Designing a nanobody against ATP synthase subunit epsilon

The target is F0F1 ATP synthase subunit epsilon from Micrococcales.

Target sequence: MAAVLNVEVVSRESVVWQGEAKYVRARTAAGDIGVMAGHQPTLALLSEDGELVIDPVDGERKTARLHEGFLTVSNNRVVIAAKSADI

Starting nanobody, numbered sequentially along the chain: QVQLVESGGGVVQPGRSLRLSCAASGSTSNIYFMGWYRQAPGKQRELVASILISTGLTNYADSVKGRFTISRDNSKNTMYLQMNSLKPEDTAVYYCYAYTYYRRSPIRVDIDSYWGQGTQVTVSS

Computed backbone of the complex, before any changes:
């Protein structure tokens, strides 16, 4: 079992970031969600405007603003797809 | 490339039930998840329920948990919202939505969103 998240951030027509992370936090329609390895399967709609925080396994914390989209978690894979993402 | 058509709205008394349907057509194989929003006059749209197509994982707004159930008939590309124990505050236009996700290559993906025209639900005596 991997002890990390496999994260993919997609905006419009391309993957804008992909990598392994220790932690992801995003603003959903129901509030903030924080994700670490072992997180249960989850589907959340992203808020119209909100912050995404990623702590990569290697490297500095990344932050971005997301505009509409969704977040899914399954088997330590996190897919974040948004209409607009500035990373 | 995806068309969504809602049906099943109407006028009902409090405590009664309605079942909304959302039929999807077109390029439906790329639909990643679907769901329902609602909007009452003068209010912001509100998430009601959503369902992830590949796993059936669902999510509900707190205001509808235990009363509403989202489901899907894979054979007909139709999503349903069963609305039980309806309250006046559930009065709104209900919109079906869908997000499509298609990976064309390791670095190229297509994401689109689609909305139906809405169906009116009115709960009053």
């Amino acid at each position: 079992m991997a002890a990390v998240l496999n994260v993919e951030v997609v905006s419009r027509e391309s993957v804008v970031w992909q990598g392994e992370a220790k932690y992801v936090r995003a603003r959903t329609a129901a509030g903030d969600i924080g994700v670490m390895a072992g997180h249960q399967p989850t589907l959340a709609l992203l808020s119209e405007d909100g912050e995404l925080v990623i702590d990569p396994v290697d490297g500095e914390r990344k932050t971005a603003r997301l505009h509409e989209g969704f977040l899914t978690v399954s088997n330590n894979r996190v897919v974040i797809a948004a209409k607009s993402a500035d990373i | 490339q995806v068309q969504l058509v809602e049906s099943g709205g109407g006028v009902v008394q409090p405590g009664r039930s309605l079942r909304l349907s959302c039929a999807a057509s077109g390029s439906t194989s790329n639909i990643y998840f679907m769901g329902w929003y609602r909007q009452a006059p003068g209010k912001q749209r509100e998430l009601v329920a959503s369902i992830l197509i590949s796993t059936g994982l669902t999510n509900y707004a707190d205001s509808v948990k235990g009363r509403f159930t989202i489901s899907r008939d894979n054979s007909k590309n139709t999503m349903y919202l069963q609305m039980n124990s309806l309250k006046p505050e559930d009065t709104a236009v209900y919109y079906c939505y869908a997000y499509t996700y298609y990976r064309r290559s390791p670095i190229r993906v297509d994401i689109d969103s689609y909305w139906g025209q809405g169906t009116q639900v009115t709960v009053s005596s």

All structures and binding outcomes here are computed predictions, not measurements.

Q: What does Y99→H do in the nanobody's CDR3?

A: It comes out behind the starting design in the prediction. Histidine is a smaller, more polar ring than tyrosine, but neither version docks convincingly, so contacts cannot explain the drop. The start remains the baseline.

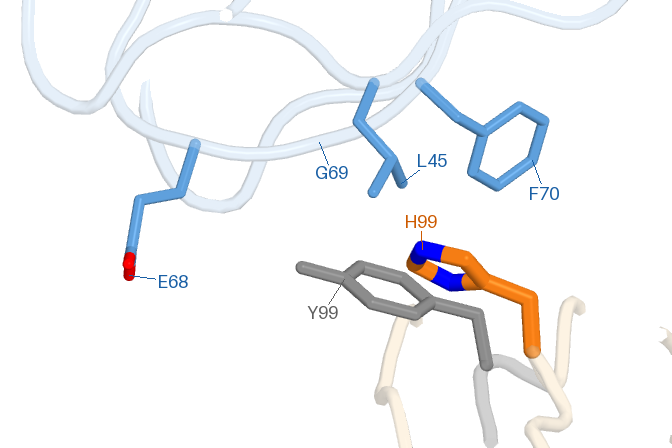
Y99→H near target L45, E68, G69 and F70, with the old side chain gray, the new one orange and target residues blue. These views use one predicted model apiece and draw its polar contacts as dashes; the text follows the consensus of the predictions, so the two can differ.

Q: How does S50→T fare in CDR2?

A: The score is essentially unchanged. Threonine keeps the hydroxyl and adds a methyl group, and the binding pose stays uncertain. The baseline keeps serine.

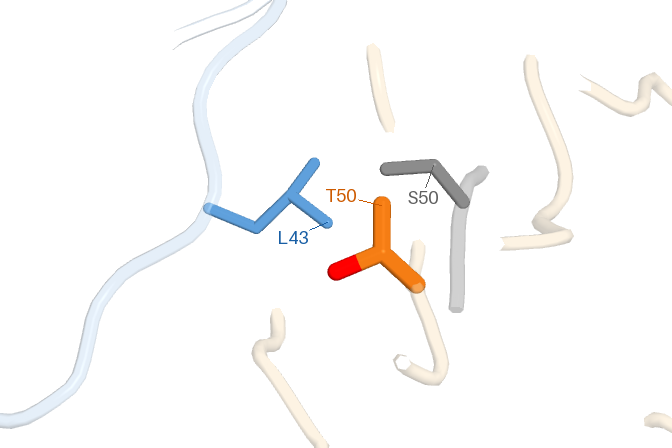
S50→T with target L43.

Q: What about Y101→R/D110→Q, both in CDR3?

A: The pair is inferior by the score and is dropped. Both substitutions make the loop more positive, but without a reliable pose neither can be tied to a lost interaction.

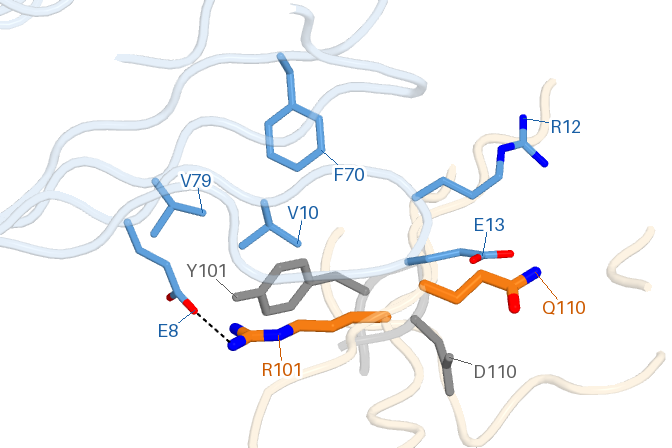
Y101→R/D110→Q with target E8, V10, R12, E13, F70 and V79.

Q: What happens with R103→F in CDR3?

A: This also falls behind in the prediction. An aromatic ring replaces a positive charge, with no dependable model of either complex to show why that hurts. Arginine stays.

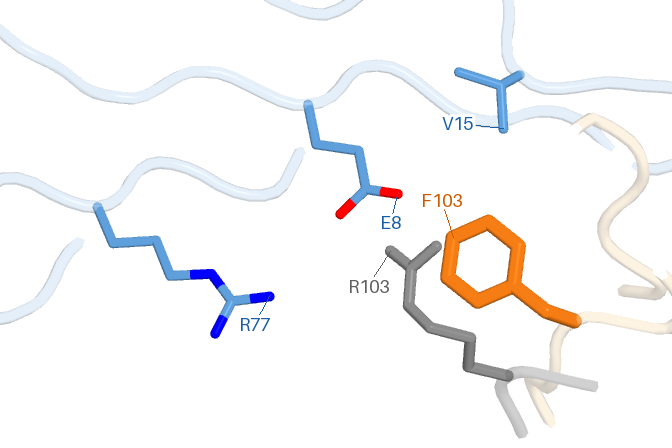
R103→F with target E8, V15 and R77.

Q: Does I51→Q in CDR2 make a difference?

A: It comes out about level with the baseline. Swapping a hydrophobic side chain for a polar amide leaves the docking unresolved, and isoleucine is retained.

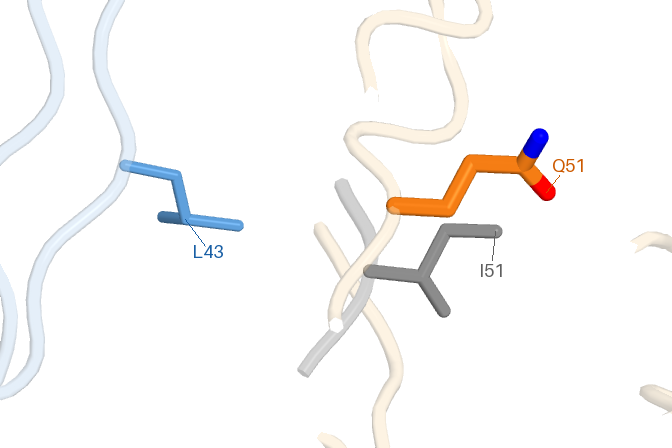
I51→Q with target L43.

Q: What does F33→V do in CDR1?

A: The design is far superior by the score. A credible pose appears, with the nanobody's V33 resting against target L43 and F70. Valine is still hydrophobic but much smaller, which plausibly lets the nanobody settle against these nonpolar side chains. This becomes the baseline.

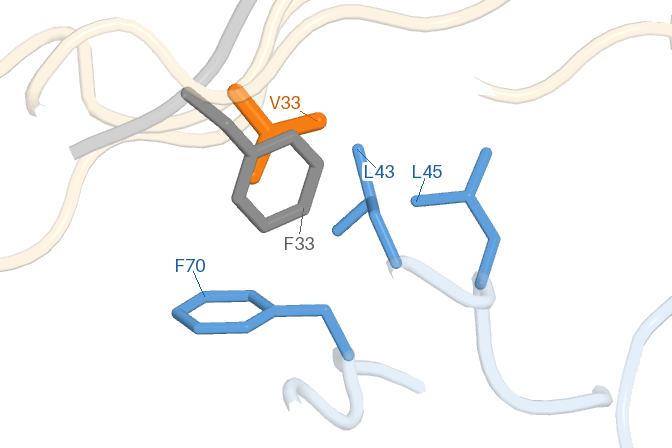
F33→V with target L43, L45 and F70.

Q: How does R103→S/D112→S in CDR3 compare?

A: It comes out behind in the prediction. In the baseline, R103 forms a salt bridge with target E8, and D112 forms another with target R12. Neither serine holds a steady contact. Losing these charge pairs is the likely cost, though the step cannot say which matters more. Both charged residues stay.

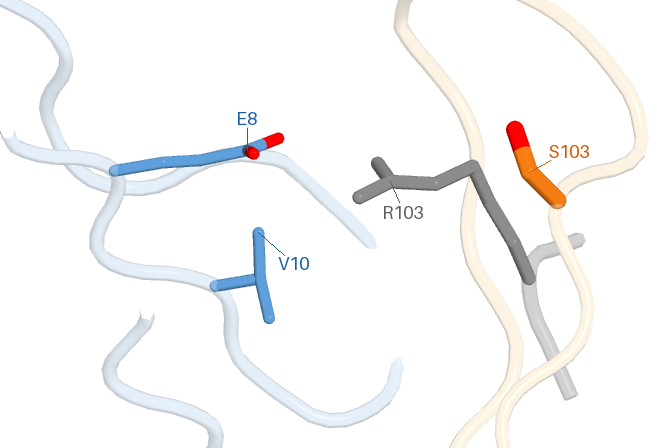
R103→S with target E8 and V10.

Q: What follows from V33→Y in CDR1?

A: The design is far inferior by the score. Valine's packing against target L43 and F70 gives way to a complex that the prediction cannot place. As with the original phenylalanine, a large ring seems to fit poorly here, so valine remains.

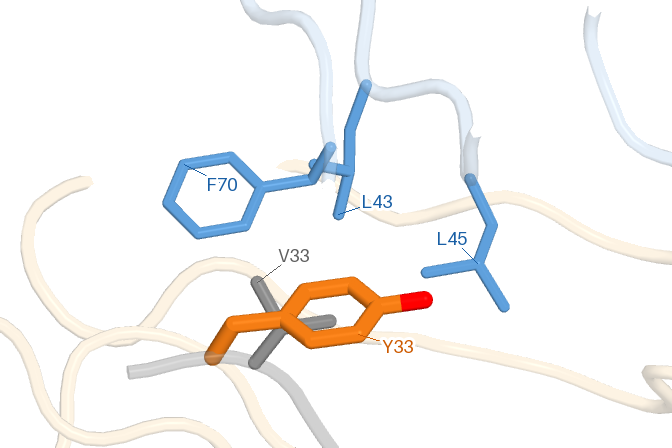
V33→Y with target L43, L45 and F70.

Q: And V33→F/I107→Y, in CDR1 and CDR3?

A: The combination trails the baseline in the prediction. This time F33 has a pose, touching target L45 as well as L43 and F70. Position 107 trades side-chain packing on target V16 for a backbone hydrogen bond with V15. Elsewhere, the nanobody's L52 loses target T72, and its Y99 loses a hydrogen bond to the backbone of target G69. The bulkier ring may displace its neighbors, but the two substitutions cannot be separated. Neither is kept.

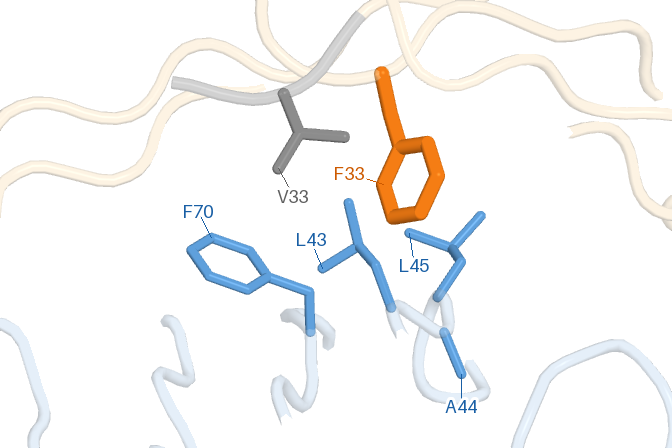
V33→F with target L43, A44, L45 and F70.

Q: What does S113→D do near the end of CDR3?

A: It comes out ahead in the prediction. Serine offers target K83 a hydrogen bond, whereas aspartate packs against it and forms a salt bridge. The nanobody's Y99 also gains contact with that lysine. Matching its positive charge probably accounts for the gain, and D113 joins V33 in the baseline.

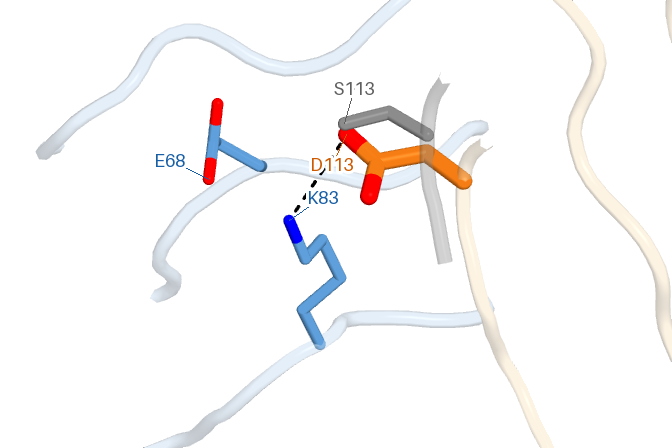
S113→D with target E68 and K83.

Q: How does Y101→R fare alone in CDR3?

A: By the score, it is inferior. Tyrosine brushes target V10, F70 and A81, while arginine only grazes E8 and forms no salt bridge. The nanobody's N59 gains a hydrogen bond to the backbone of target L43, and its I111 gains packing on R12, so the contacts do not clearly explain the loss. Tyrosine stays.

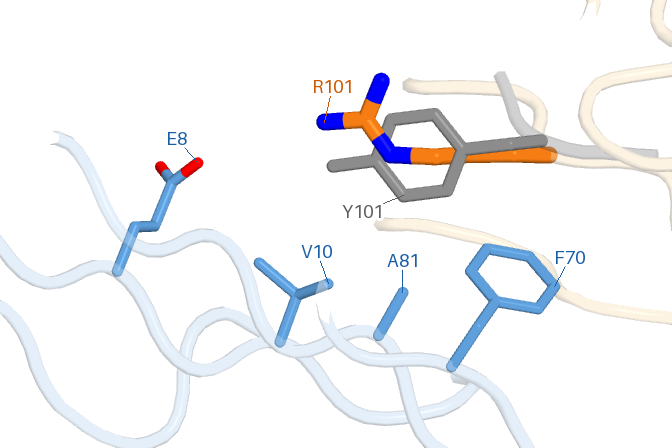
Y101→R with target E8, V10, F70 and A81.

Q: What happens with L57→K in CDR2?

A: The design falls far behind in the prediction. Leucine lies against target P41, T42 and L43, where a loop meets a strand, and with lysine there is no longer a trustworthy pose. This largely nonpolar patch probably accommodates a charge poorly. The baseline keeps leucine.

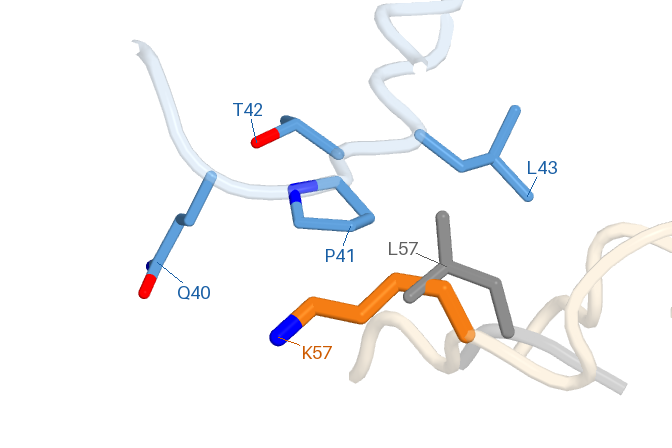
L57→K with target Q40, P41, T42 and L43.

Q: What about L57→V/I107→S, in CDR2 and CDR3?

A: This pair is inferior by the score. V57 still touches target P41, T42 and L43, and S107 keeps the backbone hydrogen bond that I107 now makes with target V15.

Other contacts shift. The nanobody's Y32 moves from target F70 to T72, its Y97 moves from L45 to F70, and its Y99 loses the hydrogen bond to G69. Smaller side chains may pack less fully, but neither substitution can be singled out, and both are dropped.

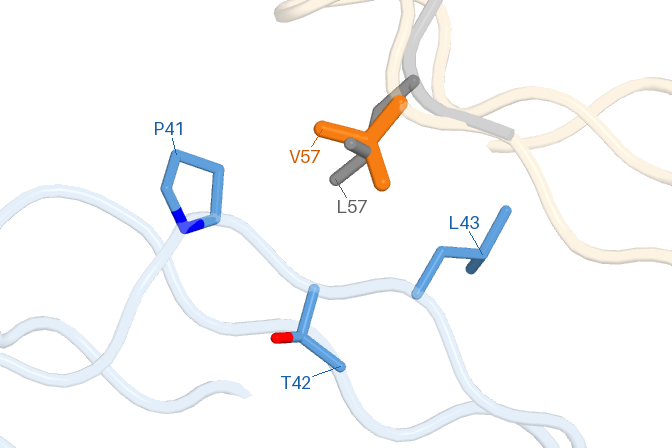
L57→V with target P41, T42 and L43.

Q: How does L57→R/I111→P, in the same two loops, compare?

A: It comes out far behind in the prediction, and the pose becomes unreliable. In the baseline, L57 covers target P41 through L43, while I111 packs against target V10, S11 and A81 and makes a backbone hydrogen bond to R12. Arginine puts a charge on the nonpolar patch, and proline restricts the backbone and lacks an amide hydrogen. Either could be responsible, and the baseline stands.

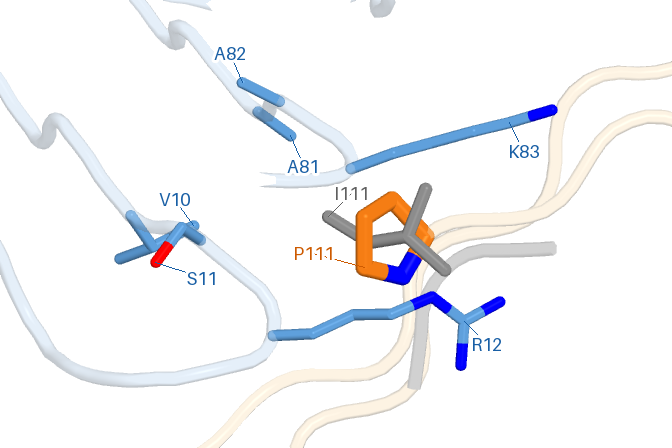
I111→P with target V10, S11, R12, A81, A82 and K83.

Q: What does L57→E do in CDR2?

A: The design is far inferior by the score. Glutamate keeps contact with target P41 and T42 and adds a hydrogen bond to the T42 backbone, but loses leucine's packing on L43. Since charges of both signs do badly here, hydrophobic coverage seems to matter more than an extra polar bond. Leucine stays.

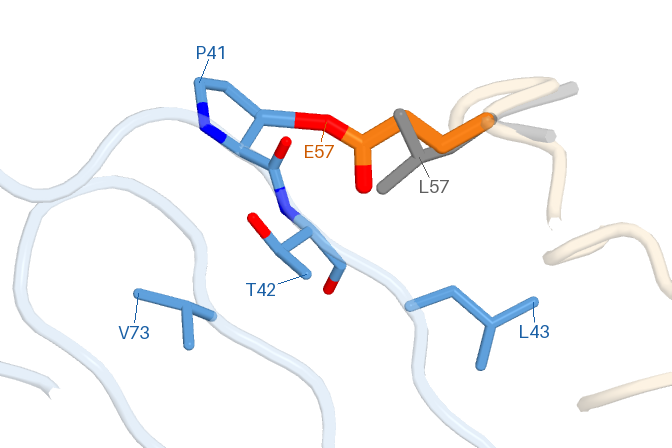
L57→E with target P41, T42, L43 and V73.

Q: What happens with Y99→F/I111→V in CDR3?

A: The pair comes out far ahead in the prediction and becomes the baseline. Without the hydroxyl, F99 gives up the hydrogen bond to target G69. It still packs on G69 and F70, and exchanges L45 and K83 for A81. V111 leaves target V10 and A81, keeps S11, and packs on R12 while pairing with its backbone.

Nearby, the nanobody's Y32 shifts from target F70 to pack and hydrogen bond with T72, framework L47 gains F70, and Y97 loses L45. Trimming both side chains may let the loop sit more snugly, with F99 taking over A81, but the credit belongs to the pair.

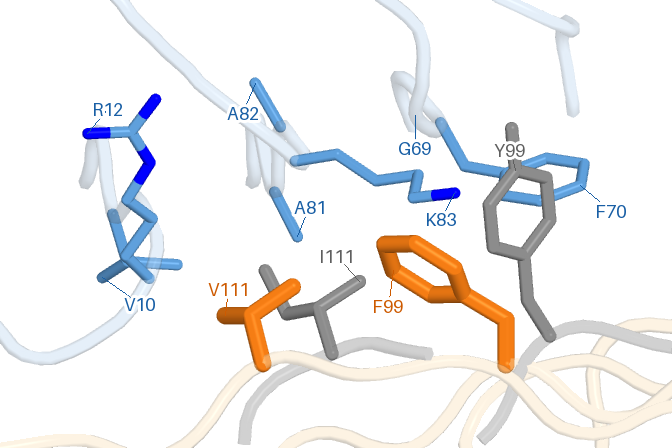
Y99→F/I111→V with target V10, R12, G69, F70, A81, A82 and K83.

The best design overall carries F33→V/Y99→F/I111→V/S113→D. It is far superior to the start by the score, and its interface is predicted with confidence.

Final nanobody: QVQLVESGGGVVQPGRSLRLSCAASGSTSNIYVMGWYRQAPGKQRELVASILISTGLTNYADSVKGRFTISRDNSKNTMYLQMNSLKPEDTAVYYCYAFTYYRRSPIRVDVDDYWGQGTQVTVSS

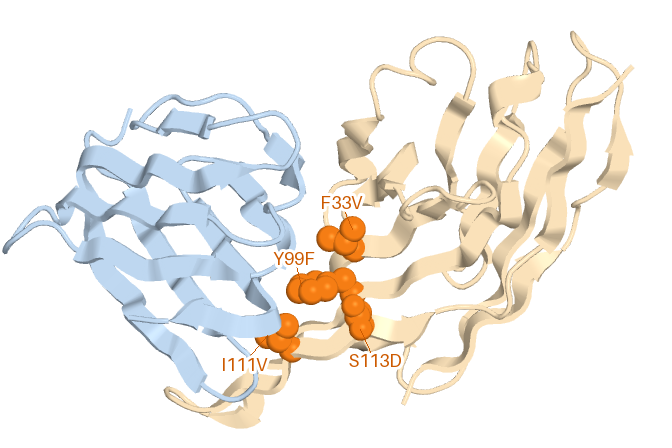
The final complex, with the target pale blue, the nanobody pale orange and side chains that differ from the start as orange spheres.

Against this target, the predictions favor compact hydrophobic packing flanked by matched charges. Target F70 is the center, met by the nanobody's V33, L47, Y97 and F99. Position 33 does best with a small nonpolar side chain, and position 57 with leucine over target P41, T42 and L43. Phenylalanine at 99 and valine at 111 are favored together. The nanobody's Y32 and L52 cover target T72.

Along the edge of the site, nanobody I107, V109 and V111 pair backbone to backbone with target V15, E13 and R12. Target E8 takes a salt bridge from nanobody R103 and a hydrogen bond from Y101, while target K83 suits an aspartate at 113.

The predictions disfavor a large ring at nanobody position 33, a charge at 57, arginine at 101, and removing the charges at 103 and 112 together. Proline at 111, tried only alongside another substitution, is also suspect because that backbone bonds to the target.